# Side-chain swaps in a minibinder against a Bacillales DUF4280 protein

Target, a DUF4280 domain-containing protein from Bacillales: MQAGPIIVNDGAGGEQKSYVVAGAILSCSFGTQLNRLKIPMCHGVHLKDKAQLSIADYVPGVHIMPFGNCFSRLNPAVQNGQFDTEGLQKAPCVPQILSAWVGGKSDVLVEGEPALLSSCTNSCVFSGSIRIEDDGQELGGTSLGSSGSSNQSMMEY

Starting minibinder, 65 residues: MEYILKPGEVKEDEFEQRSIYRVEYVGDEEELDLDDYDKYEMWPEKGKVKIKNLDSSNIRVTKIR

Here is the predicted structure of the unmutated complex.
């Protein structure tokens, strides 16, 4: 069942947590599109040939890519944005993320920072909840809408 | 599992963590990626994903994991 991703022993059972690598898929609760977690210069730590990430990999436009359009009413651009055919007001996502991911593996360090886990969360200033939808470890042969990223490596550099 | 969405059409599907979808134009079979957010939308909410075709051509959405 979990034969692929390297998982973390969470003790209680229920939800499993896994380490996150470059190419992970993220969502924002006010974003209209999924996107990827990227790293232009790896930390030098790999998990099954994929760059392992830490909670410090949260810089918008560098690590966390825009989530299509934003529809948060707290976003000033949205308040002046165009309406779609269903009446939803939106504007291009410009992520505003001010802090590291929450919930990293504090006893496993990647370049001195806790390893990023699939259970980690972050947030945008405009109140969007940012979640990791896929840890990236098994995305080698498939990808969401990307023809050039169907291979094992999801790193862009 | 596979959906074909006409221009403007919206579909909801069940979405679990680690779900993976392939999105492509029906005619050319050209694959769309996550940066094509002006062509389609795909965003999860409360255990579901909403997929909307924003383009003028039909798209095929295939759940592959």
């Amino acid at each position: 069942m979990q034969a692929g991703p390297i998982i973390v022993n969470d003790g209680a059972g229920g939800e499993q947590k896994s380490y996150v690598v470059a190419g992970a898929i993220l969502s924002c609760s006010f974003g209209t599109q999924l996107n990827r977690l990227k790293i232009p210069m790896c930390h030098g730590v790999h998990l099954k040939d994929k760059a392992q990430l830490s909670i410090a990999d949260y810089v918008p436009g560098v690590h966390i890519m825009p989530f299509g359009n934003c529809f948060s009413r707290l976003n000033p651009a949205v308040q002046n944005g165009q309406f779609d055919t269903e009446g939803l007001q939106k504007a291009p996502c410009v992520p505003q993320i001010l802090s590291a991911w929450v919930g990293g593996k504090s006893d496993v360090l990647v370049e001195g920072e806790p390893a990023l886990l699939s259970s980690c969360t972050n947030s945008c200033v405009f109140s969007g909840s940012i979640r990791i939808e896929d840890d990236g470890q098994e995305l080698g042969g498939t990808s969401l809408g990307s023809s050039g990223s169907s291979n094992q490596s999801m790193m862009e550099y | 599992m596979e959906y074909i969405l006409k221009p403007g059409e919206v579909k909801e599907d069940e979405f679990e963590q680690r779900s993976i979808y392939r999105v492509e134009y029906v005619g050319d079979e050209e694959e769309l990626d996550l940066d094509d957010y002006d062509k389609y939308e795909m965003w999860p909410e409360k255990g579901k994903v909403k997929i909307k075709n924003l383009d003028s051509s039909n798209i095929r959405v295939t759940k592959i994991r």

All structures and outcomes here were computed, and none comes from a binding experiment.

In the starting model, binder strand 4 (residues 40 to 44) lay against target residues Gly31 to Leu34, held partly by backbone hydrogen bonds. Binder Leu34 and Tyr37 packed alongside. In a second patch, binder Phe15, Gln17, Arg18 and Arg65 met the largely acidic target stretch from Ile132 to Glu138. In a third, binder Lys50 and Lys52 formed salt bridges with target Glu86.

Each step made several swaps in the binder and was compared with the current lead, the best design up to that point.

## Step 1: isoleucine 20 to valine, glutamate 41 to glutamine

Predicted binding was greatly reduced, and the starting design remained the lead. Binder Ile20, on strand 3, had packed against target Leu139, while Glu41 had touched target Thr32 and formed a salt bridge with Lys90. Valine is shorter and glutamine is uncharged, so either could have weakened a contact. The variant had no reliable pose in which to check.

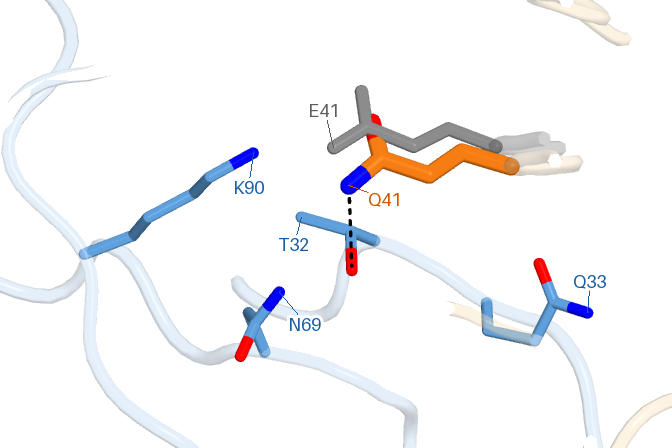
Glutamate 41 to glutamine near target Thr32 and Lys90, with the old side chain gray, the new one orange and target residues blue. Here and below, any dashes link polar atoms that lie close in one sampled model; the text goes by what most predictions agree on, which may be fewer bonds.

## Step 2: tyrosine 21 to isoleucine, leucine 34 to proline

This pair gave a large predicted loss and was dropped. Binder Tyr21 had only grazed target Leu144, but Leu34, in a loop, had packed against target Leu34, Asn35 and Leu144. The variant could not be placed with confidence. Proline restricts the backbone and may have distorted that loop, although losing Tyr21 could also have mattered.

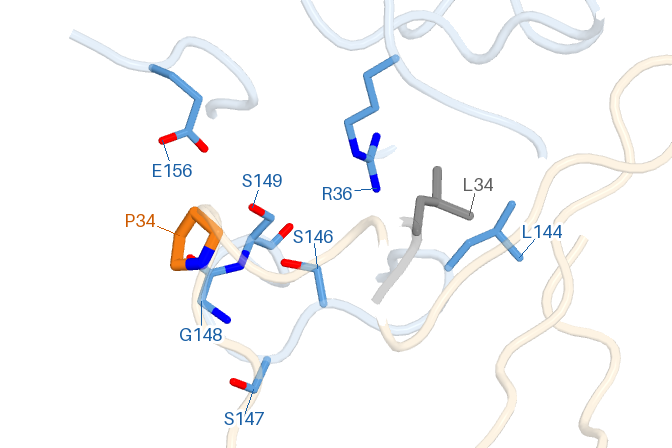
Leucine 34 to proline, overlaid on the earlier pose near target Arg36 and Leu144.

## Step 3: arginine 18 to asparagine, methionine 42 to serine

The variant was a poorer predicted binder and was set aside. Binder Asn18 kept the backbone hydrogen bond to target Glu133 but lost arginine's salt bridge with Glu138 and its packing on Pro5. Binder Ser42 added hydrogen bonds to target Gln33 but gave up methionine's packing on target Leu34. Elsewhere, binder Trp43 lost contact with target Gly31 and Phe71, and the Lys50 salt bridge disappeared. The extra hydrogen bonds apparently did not repay the lost charge and packing.

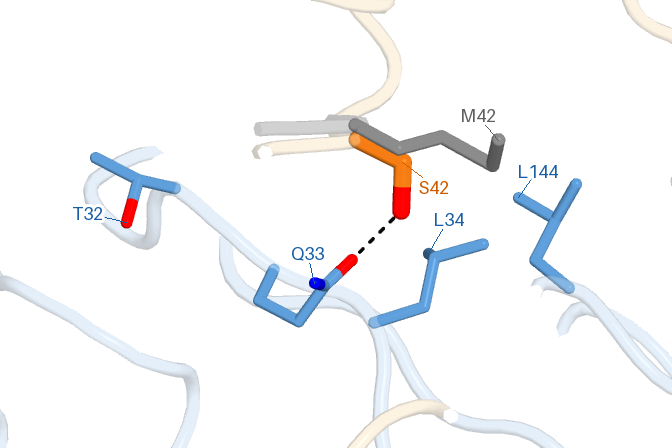
Methionine 42 to serine beside target Thr32, Gln33 and Leu34.

## Step 4: leucine 34 to phenylalanine, tryptophan 43 to tyrosine

Predicted binding was improved, and this became the current lead. Binder Phe34 kept leucine's contacts with target Leu34 and Asn35, left Leu144, and reached Ile25, Gln33 and Arg36. Binder Tyr43 covered target Gly31, Thr32 and Phe71, as tryptophan had. The broad ring at 34 is a plausible source of the gain, but the two swaps were not separated.

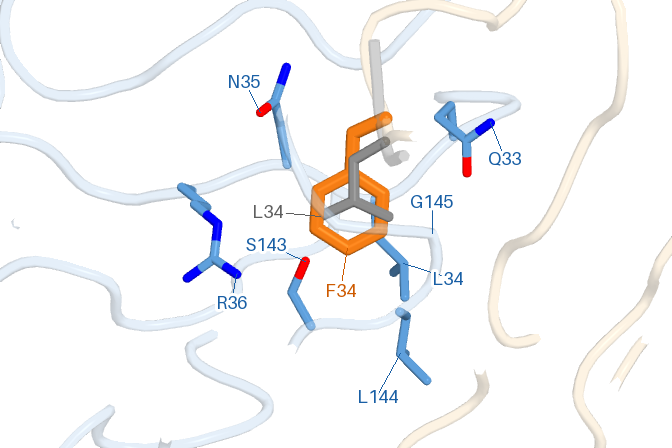
Leucine 34 to phenylalanine beside target Gln33, Leu34, Asn35 and Arg36.

## Step 5: aspartate 33 to arginine, lysine 52 to methionine, isoleucine 64 to valine

The calculation strongly disfavored this set, so the lead stood. Binder Asp33 and Ile64 had made no lasting target contact. Lys52, on strand 5, had formed salt bridges with target Asp84 and Glu86 and a hydrogen bond with Thr85. Methionine has a similar reach but no charge, which makes it the likeliest cause, though no dependable pose emerged.

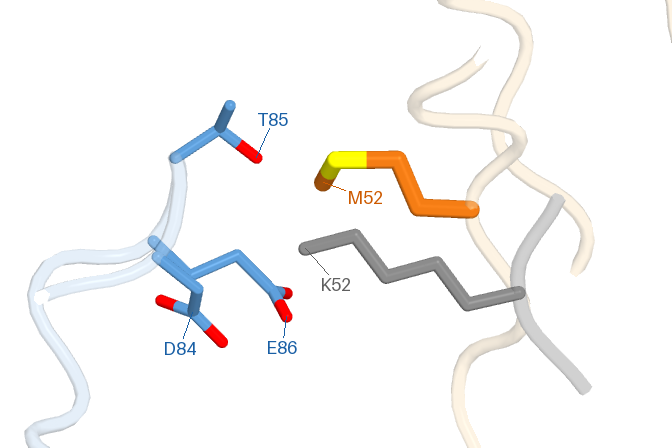
Lysine 52 to methionine, overlaid on the earlier pose near target Asp84, Thr85 and Glu86.

## Step 6: leucine 32 to phenylalanine, phenylalanine 34 to isoleucine

Predicted affinity decreased sharply, and neither swap was kept. Binder Leu32 had not been engaging the target, whereas Phe34 had spread across target Ile25 and Gln33 to Arg36. Isoleucine branches close to the backbone and may have fitted that surface badly, or the bulkier residue 32 may have disturbed the loop. The pose was too uncertain to tell.

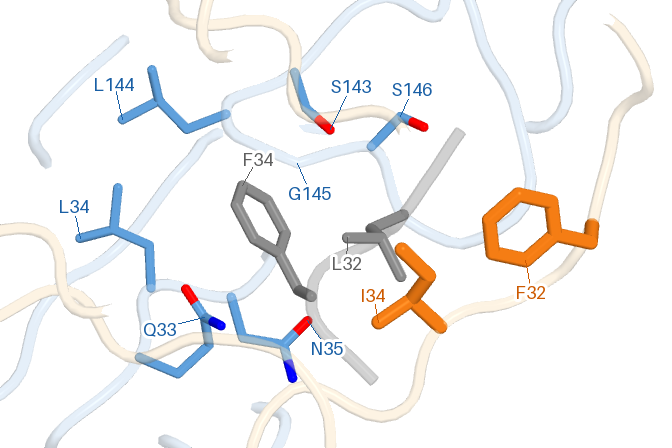
Phenylalanine 34 to isoleucine and leucine 32 to phenylalanine, overlaid on the earlier pose near target Gln33, Leu34 and Asn35.

## Step 7: phenylalanine 34 to leucine, glutamate 41 to isoleucine

A large predicted loss left the lead in place. The variant, which had no trustworthy pose, gave up both the ring at 34 and the charge that paired with target Lys90. Leucine had been workable at 34 in the starting design, so suspicion fell more on position 41. Binder Glu41 sat near the like-charged target Asp84, but its salt bridge may have outweighed that repulsion.

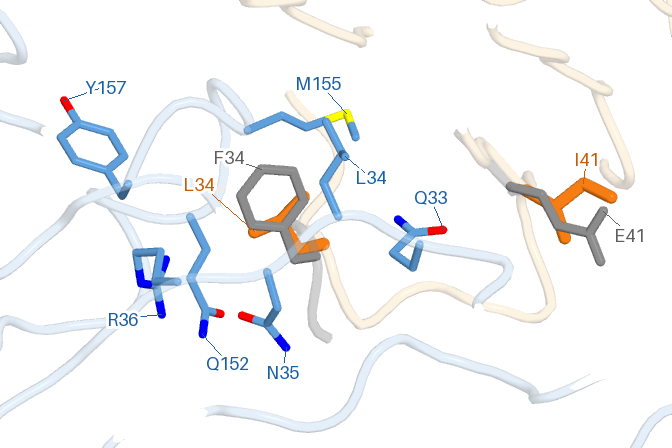
Phenylalanine 34 to leucine and glutamate 41 to isoleucine, with target Gln33 to Arg36.

## Step 8: phenylalanine 34 to valine, lysine 52 to glycine

This was a much poorer predicted binder and was discarded. Valine offers far less surface than the ring that had covered target Ile25 and Gln33 to Arg36. Glycine has no side chain to reach target Asp84, Thr85 or Glu86. Two patches were probably weakened at once, and no convincing complex was found.

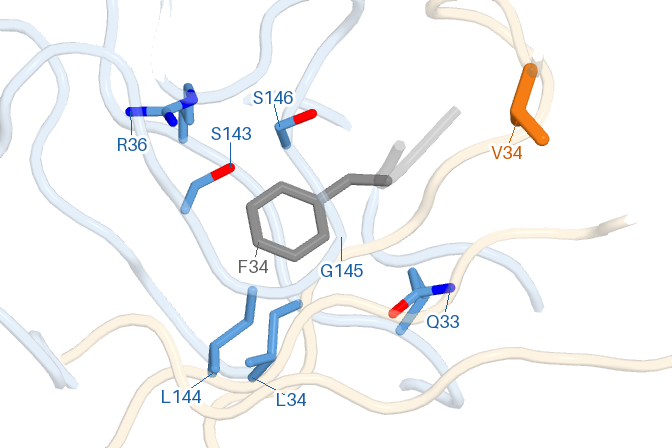
Phenylalanine 34 to valine, overlaid on the earlier pose near target Gln33, Leu34 and Arg36.

## Step 9: phenylalanine 34 to leucine, tyrosine 43 to isoleucine

Predicted binding was essentially unchanged, and the lead was retained. Binder Leu34 touched only target Leu34 and Asn35, while Ile43 kept target Thr32 and Phe71 but lost Gly31. The pose shifted, rearranging the backbone hydrogen bonds along binder strand 4. The thinner contacts do not explain the tie, but it showed that rings at 34 and 43 were not essential in the model.

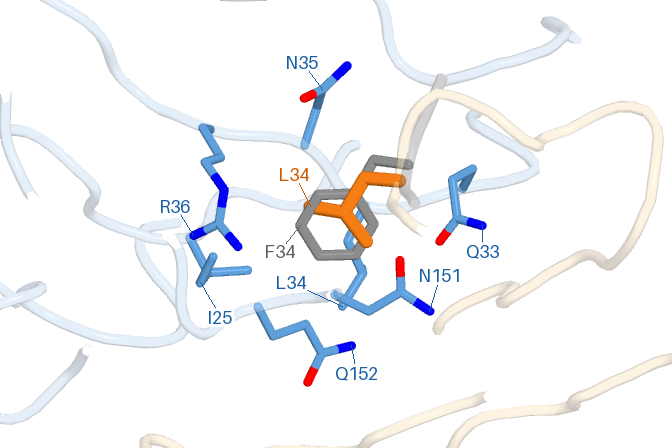
Phenylalanine 34 to leucine near target Ile25, Leu34, Asn35 and Arg36.

## Step 10: leucine 32 to isoleucine, arginine 65 to tyrosine

The pair was heavily disfavored by the calculation and went no further. Binder Leu32 had no persistent target partner, but the C-terminal Arg65 had formed salt bridges with target Asp134 and Glu138. Neutral tyrosine cannot replace those charge pairs. That is a reasonable explanation, although the variant's placement remained unresolved.

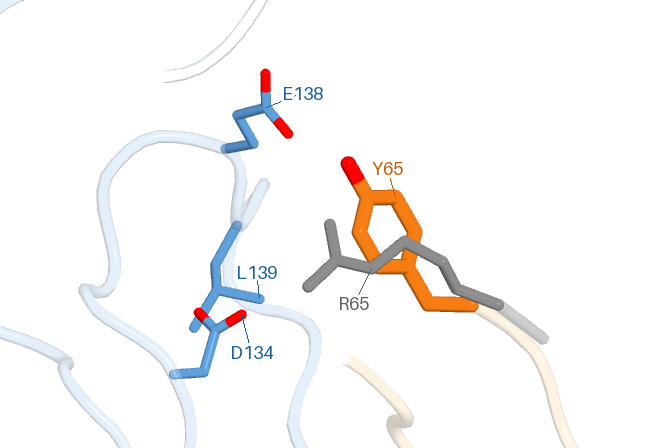
Arginine 65 to tyrosine, overlaid on the earlier pose near target Asp134, Glu138 and Leu139.

## Step 11: glutamate 31 to lysine, proline 44 to arginine

Predicted affinity stayed about level, so the lead did not change. Binder Pro44 had packed on target Ser27 and Leu34. In a shifted pose, Arg44 instead formed a salt bridge with target Glu133. Binder Lys31 touched target Ser153, where glutamate had had no partner. The new contacts may simply have offset the lost packing.

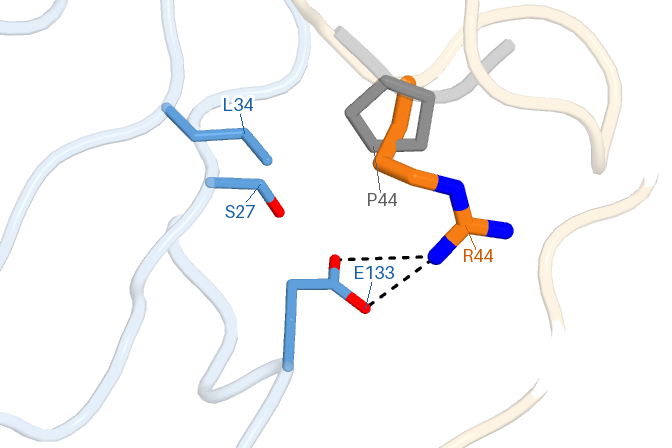
Proline 44 to arginine among target Ser27, Leu34 and Glu133.

## Step 12: glutamine 17 to lysine, glutamate 29 to glycine

These swaps brought a predicted gain and were carried forward in a new lead. Binder Gln17 had slipped out of steady contact in the previous lead. Lys17 restored what glutamine had done at the start, hydrogen bonding to the backbone of target Ile132 and packing on Glu133. Position 29 stayed clear of the target, and binder Pro44 lost contact with target Leu34. Both swaps made the binder less negative, which may have suited the acidic parts of the site.

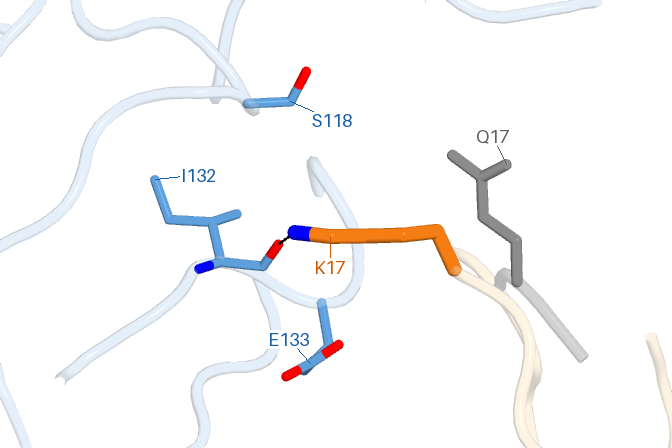
Glutamine 17 to lysine near target Ser118, Ile132 and Glu133.

## Step 13: tyrosine 40 to alanine, arginine 65 to lysine

Predicted binding was severely reduced, and both swaps were rejected. Binder Tyr40 had packed on target Gln33 and hydrogen bonded to it through the backbone. Alanine could keep that bond but little of the packing. Lysine preserved the charge at 65, yet may have spanned target Asp134 and Glu138 less well than arginine's broad guanidinium group. Without a credible pose, the cause stayed open.

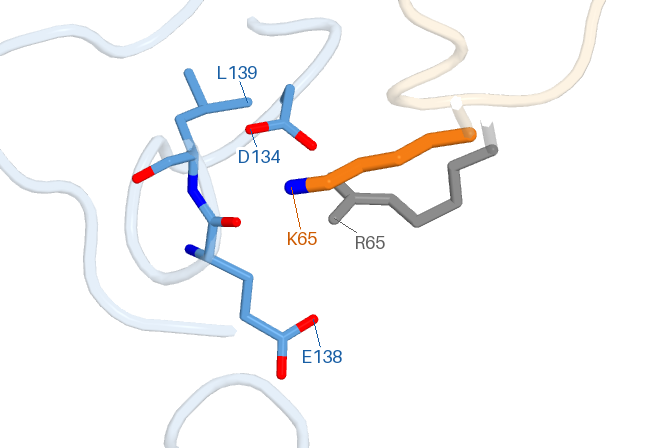
Arginine 65 to lysine, overlaid on the earlier pose near target Asp134 and Glu138.

## Step 14: phenylalanine 15 to tyrosine, glutamate 31 to lysine, proline 44 to isoleucine

The calculation favored this set, which became the current lead. Binder Tyr15 kept phenylalanine's packing on target Glu133 and added a hydrogen bond to it, as a hydroxyl allows. With a shift in pose, binder Ile44 packed on target Leu34 and Glu133, whereas proline had touched only Ser27. Lys31 made no stable target contact. The new contacts at 15 and 44 could both have helped, but neither was tested alone.

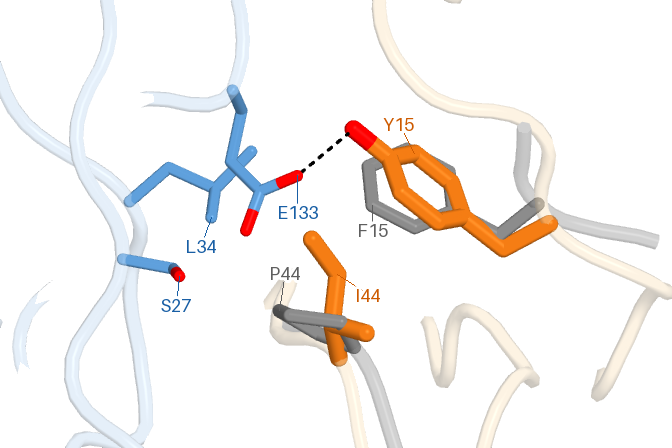
Proline 44 to isoleucine and phenylalanine 15 to tyrosine, with target Ser27, Leu34 and Glu133.

## Step 15: lysine 17 to arginine, leucine 32 to glycine, lysine 52 to arginine

Predicted affinity decreased steeply, and the lead held. Binder Lys17 had engaged target Ile132 and Glu133, and Lys52 had engaged target Asp84 to Glu86. Arginine kept both charges but may have fitted less well. Leu32 had only brushed target Met155 and Tyr157, though glycine could have loosened the binder loop carrying Phe34. No pose was firm enough to distinguish these possibilities.

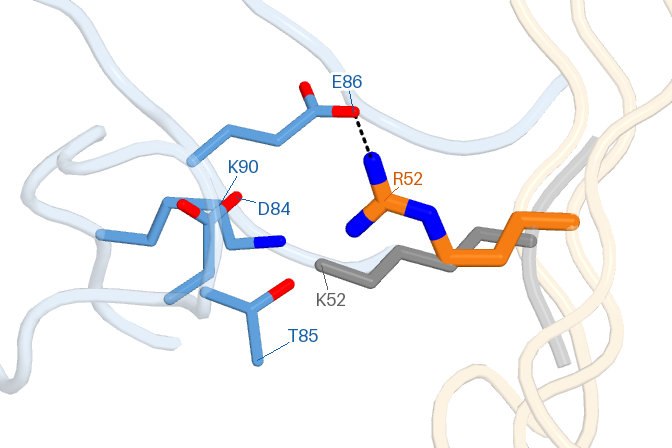
Lysine 52 to arginine near target Asp84, Thr85 and Glu86.

## Step 16: glutamate 41 to leucine, tyrosine 43 to asparagine

The result was a large predicted loss, and the variant was abandoned. Binder Leu41 lost glutamate's contacts with target Thr32 and Lys90. Small, polar Asn43 left target Gly31, Thr32 and Phe71 and only skimmed Gln33. Binder Tyr15 and Met42 also lost hydrogen bonds, and Arg18 lost its salt bridge with target Asp134. Binder Phe34 picked up target Met155, but loosening strand 4 appears to have unsettled the wider interface.

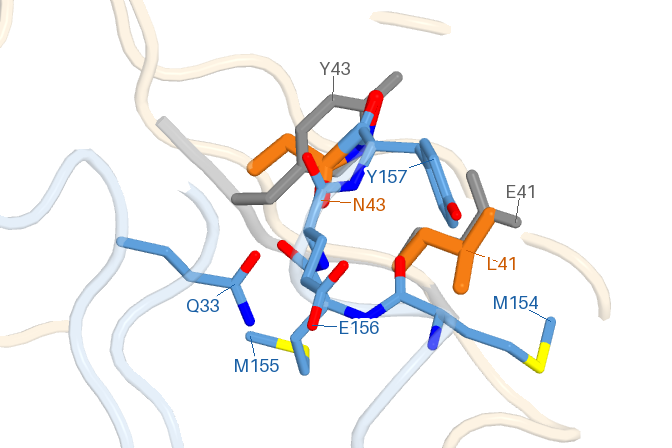
Tyrosine 43 to asparagine and glutamate 41 to leucine, with the old binder overlaid on the new pose near target Gln33 and Met155.

## Step 17: leucine 32 to phenylalanine, aspartate 33 to tyrosine

Predicted binding was reduced, and the swaps were not adopted. Both original residues had lightly touched the target's C-terminal end. Binder Phe32 lost that contact, while Tyr33 packed on target Gln152 and hydrogen bonded to it. Meanwhile, binder Lys17 stopped packing on target Glu133, and Arg18 lost its salt bridge with Asp134. The new peripheral contact seems not to have made up for those losses.

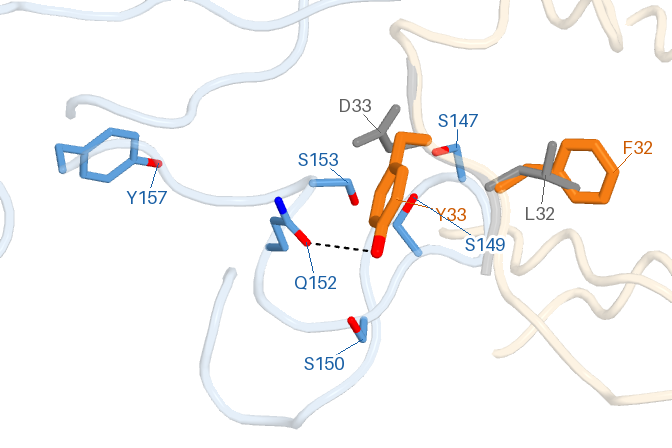
Aspartate 33 to tyrosine and leucine 32 to phenylalanine near target Gln152, Ser153 and Tyr157.

## The resulting design

The best design overall was the lead from step 14: MEYILKPGEVKEDEYEKRSIYRVEYVGDGEKLDFDDYDKYEMYIEKGKVKIKNLDSSNIRVTKIR

It carried Tyr15, Lys17, Gly29, Lys31, Phe34, Tyr43 and Ile44. It was a far better predicted binder than the starting design, and its interface was modelled with confidence.

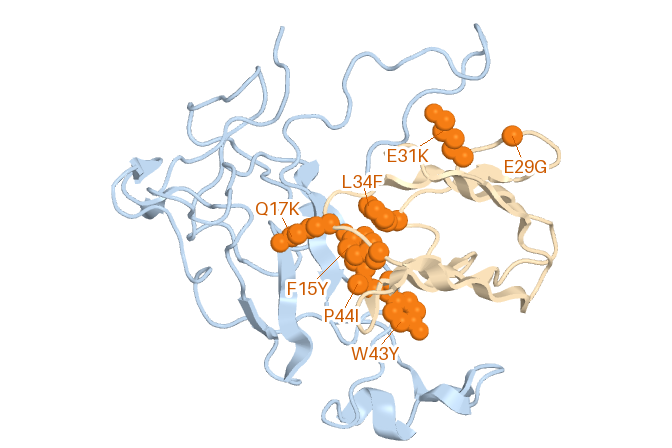
The whole final complex, with the target pale blue, the binder pale orange and the side chains that differ from the start as orange spheres.

## What this target wants from a binder

The predictions favor a binder strand hydrogen bonded along target Thr32 to Leu34, with substantial side chains at binder positions 40, 42, 43 and 44, here tyrosine, methionine, tyrosine and isoleucine. Beside it, the best design placed Phe34 across target Ile25 and Gln33 to Arg36, and Tyr37 against target Gln33, Gly68 and Asn69. Leucine at 34 with isoleucine at 43 was tolerated.

Around this core, the predictions favor matched charges. Binder Arg18 and Arg65 faced target Asp134 and Glu138, Lys50 and Lys52 faced the acidic patch around target Glu86, and Glu41 faced target Lys90. Binder Tyr15 and Lys17 supplied hydrogen bonds at target Glu133 and Ile132.

Because the swaps came in groups, the cautions are inferences. The predictions argue against neutralizing binder positions 18, 41, 52 or 65, putting small or polar residues at 40, 42 or 43, and using proline, valine or isoleucine at 34. Every variant that replaced Leu32 also gave a predicted loss, despite its scant target contact, as did both variants that exchanged lysine and arginine at the interface.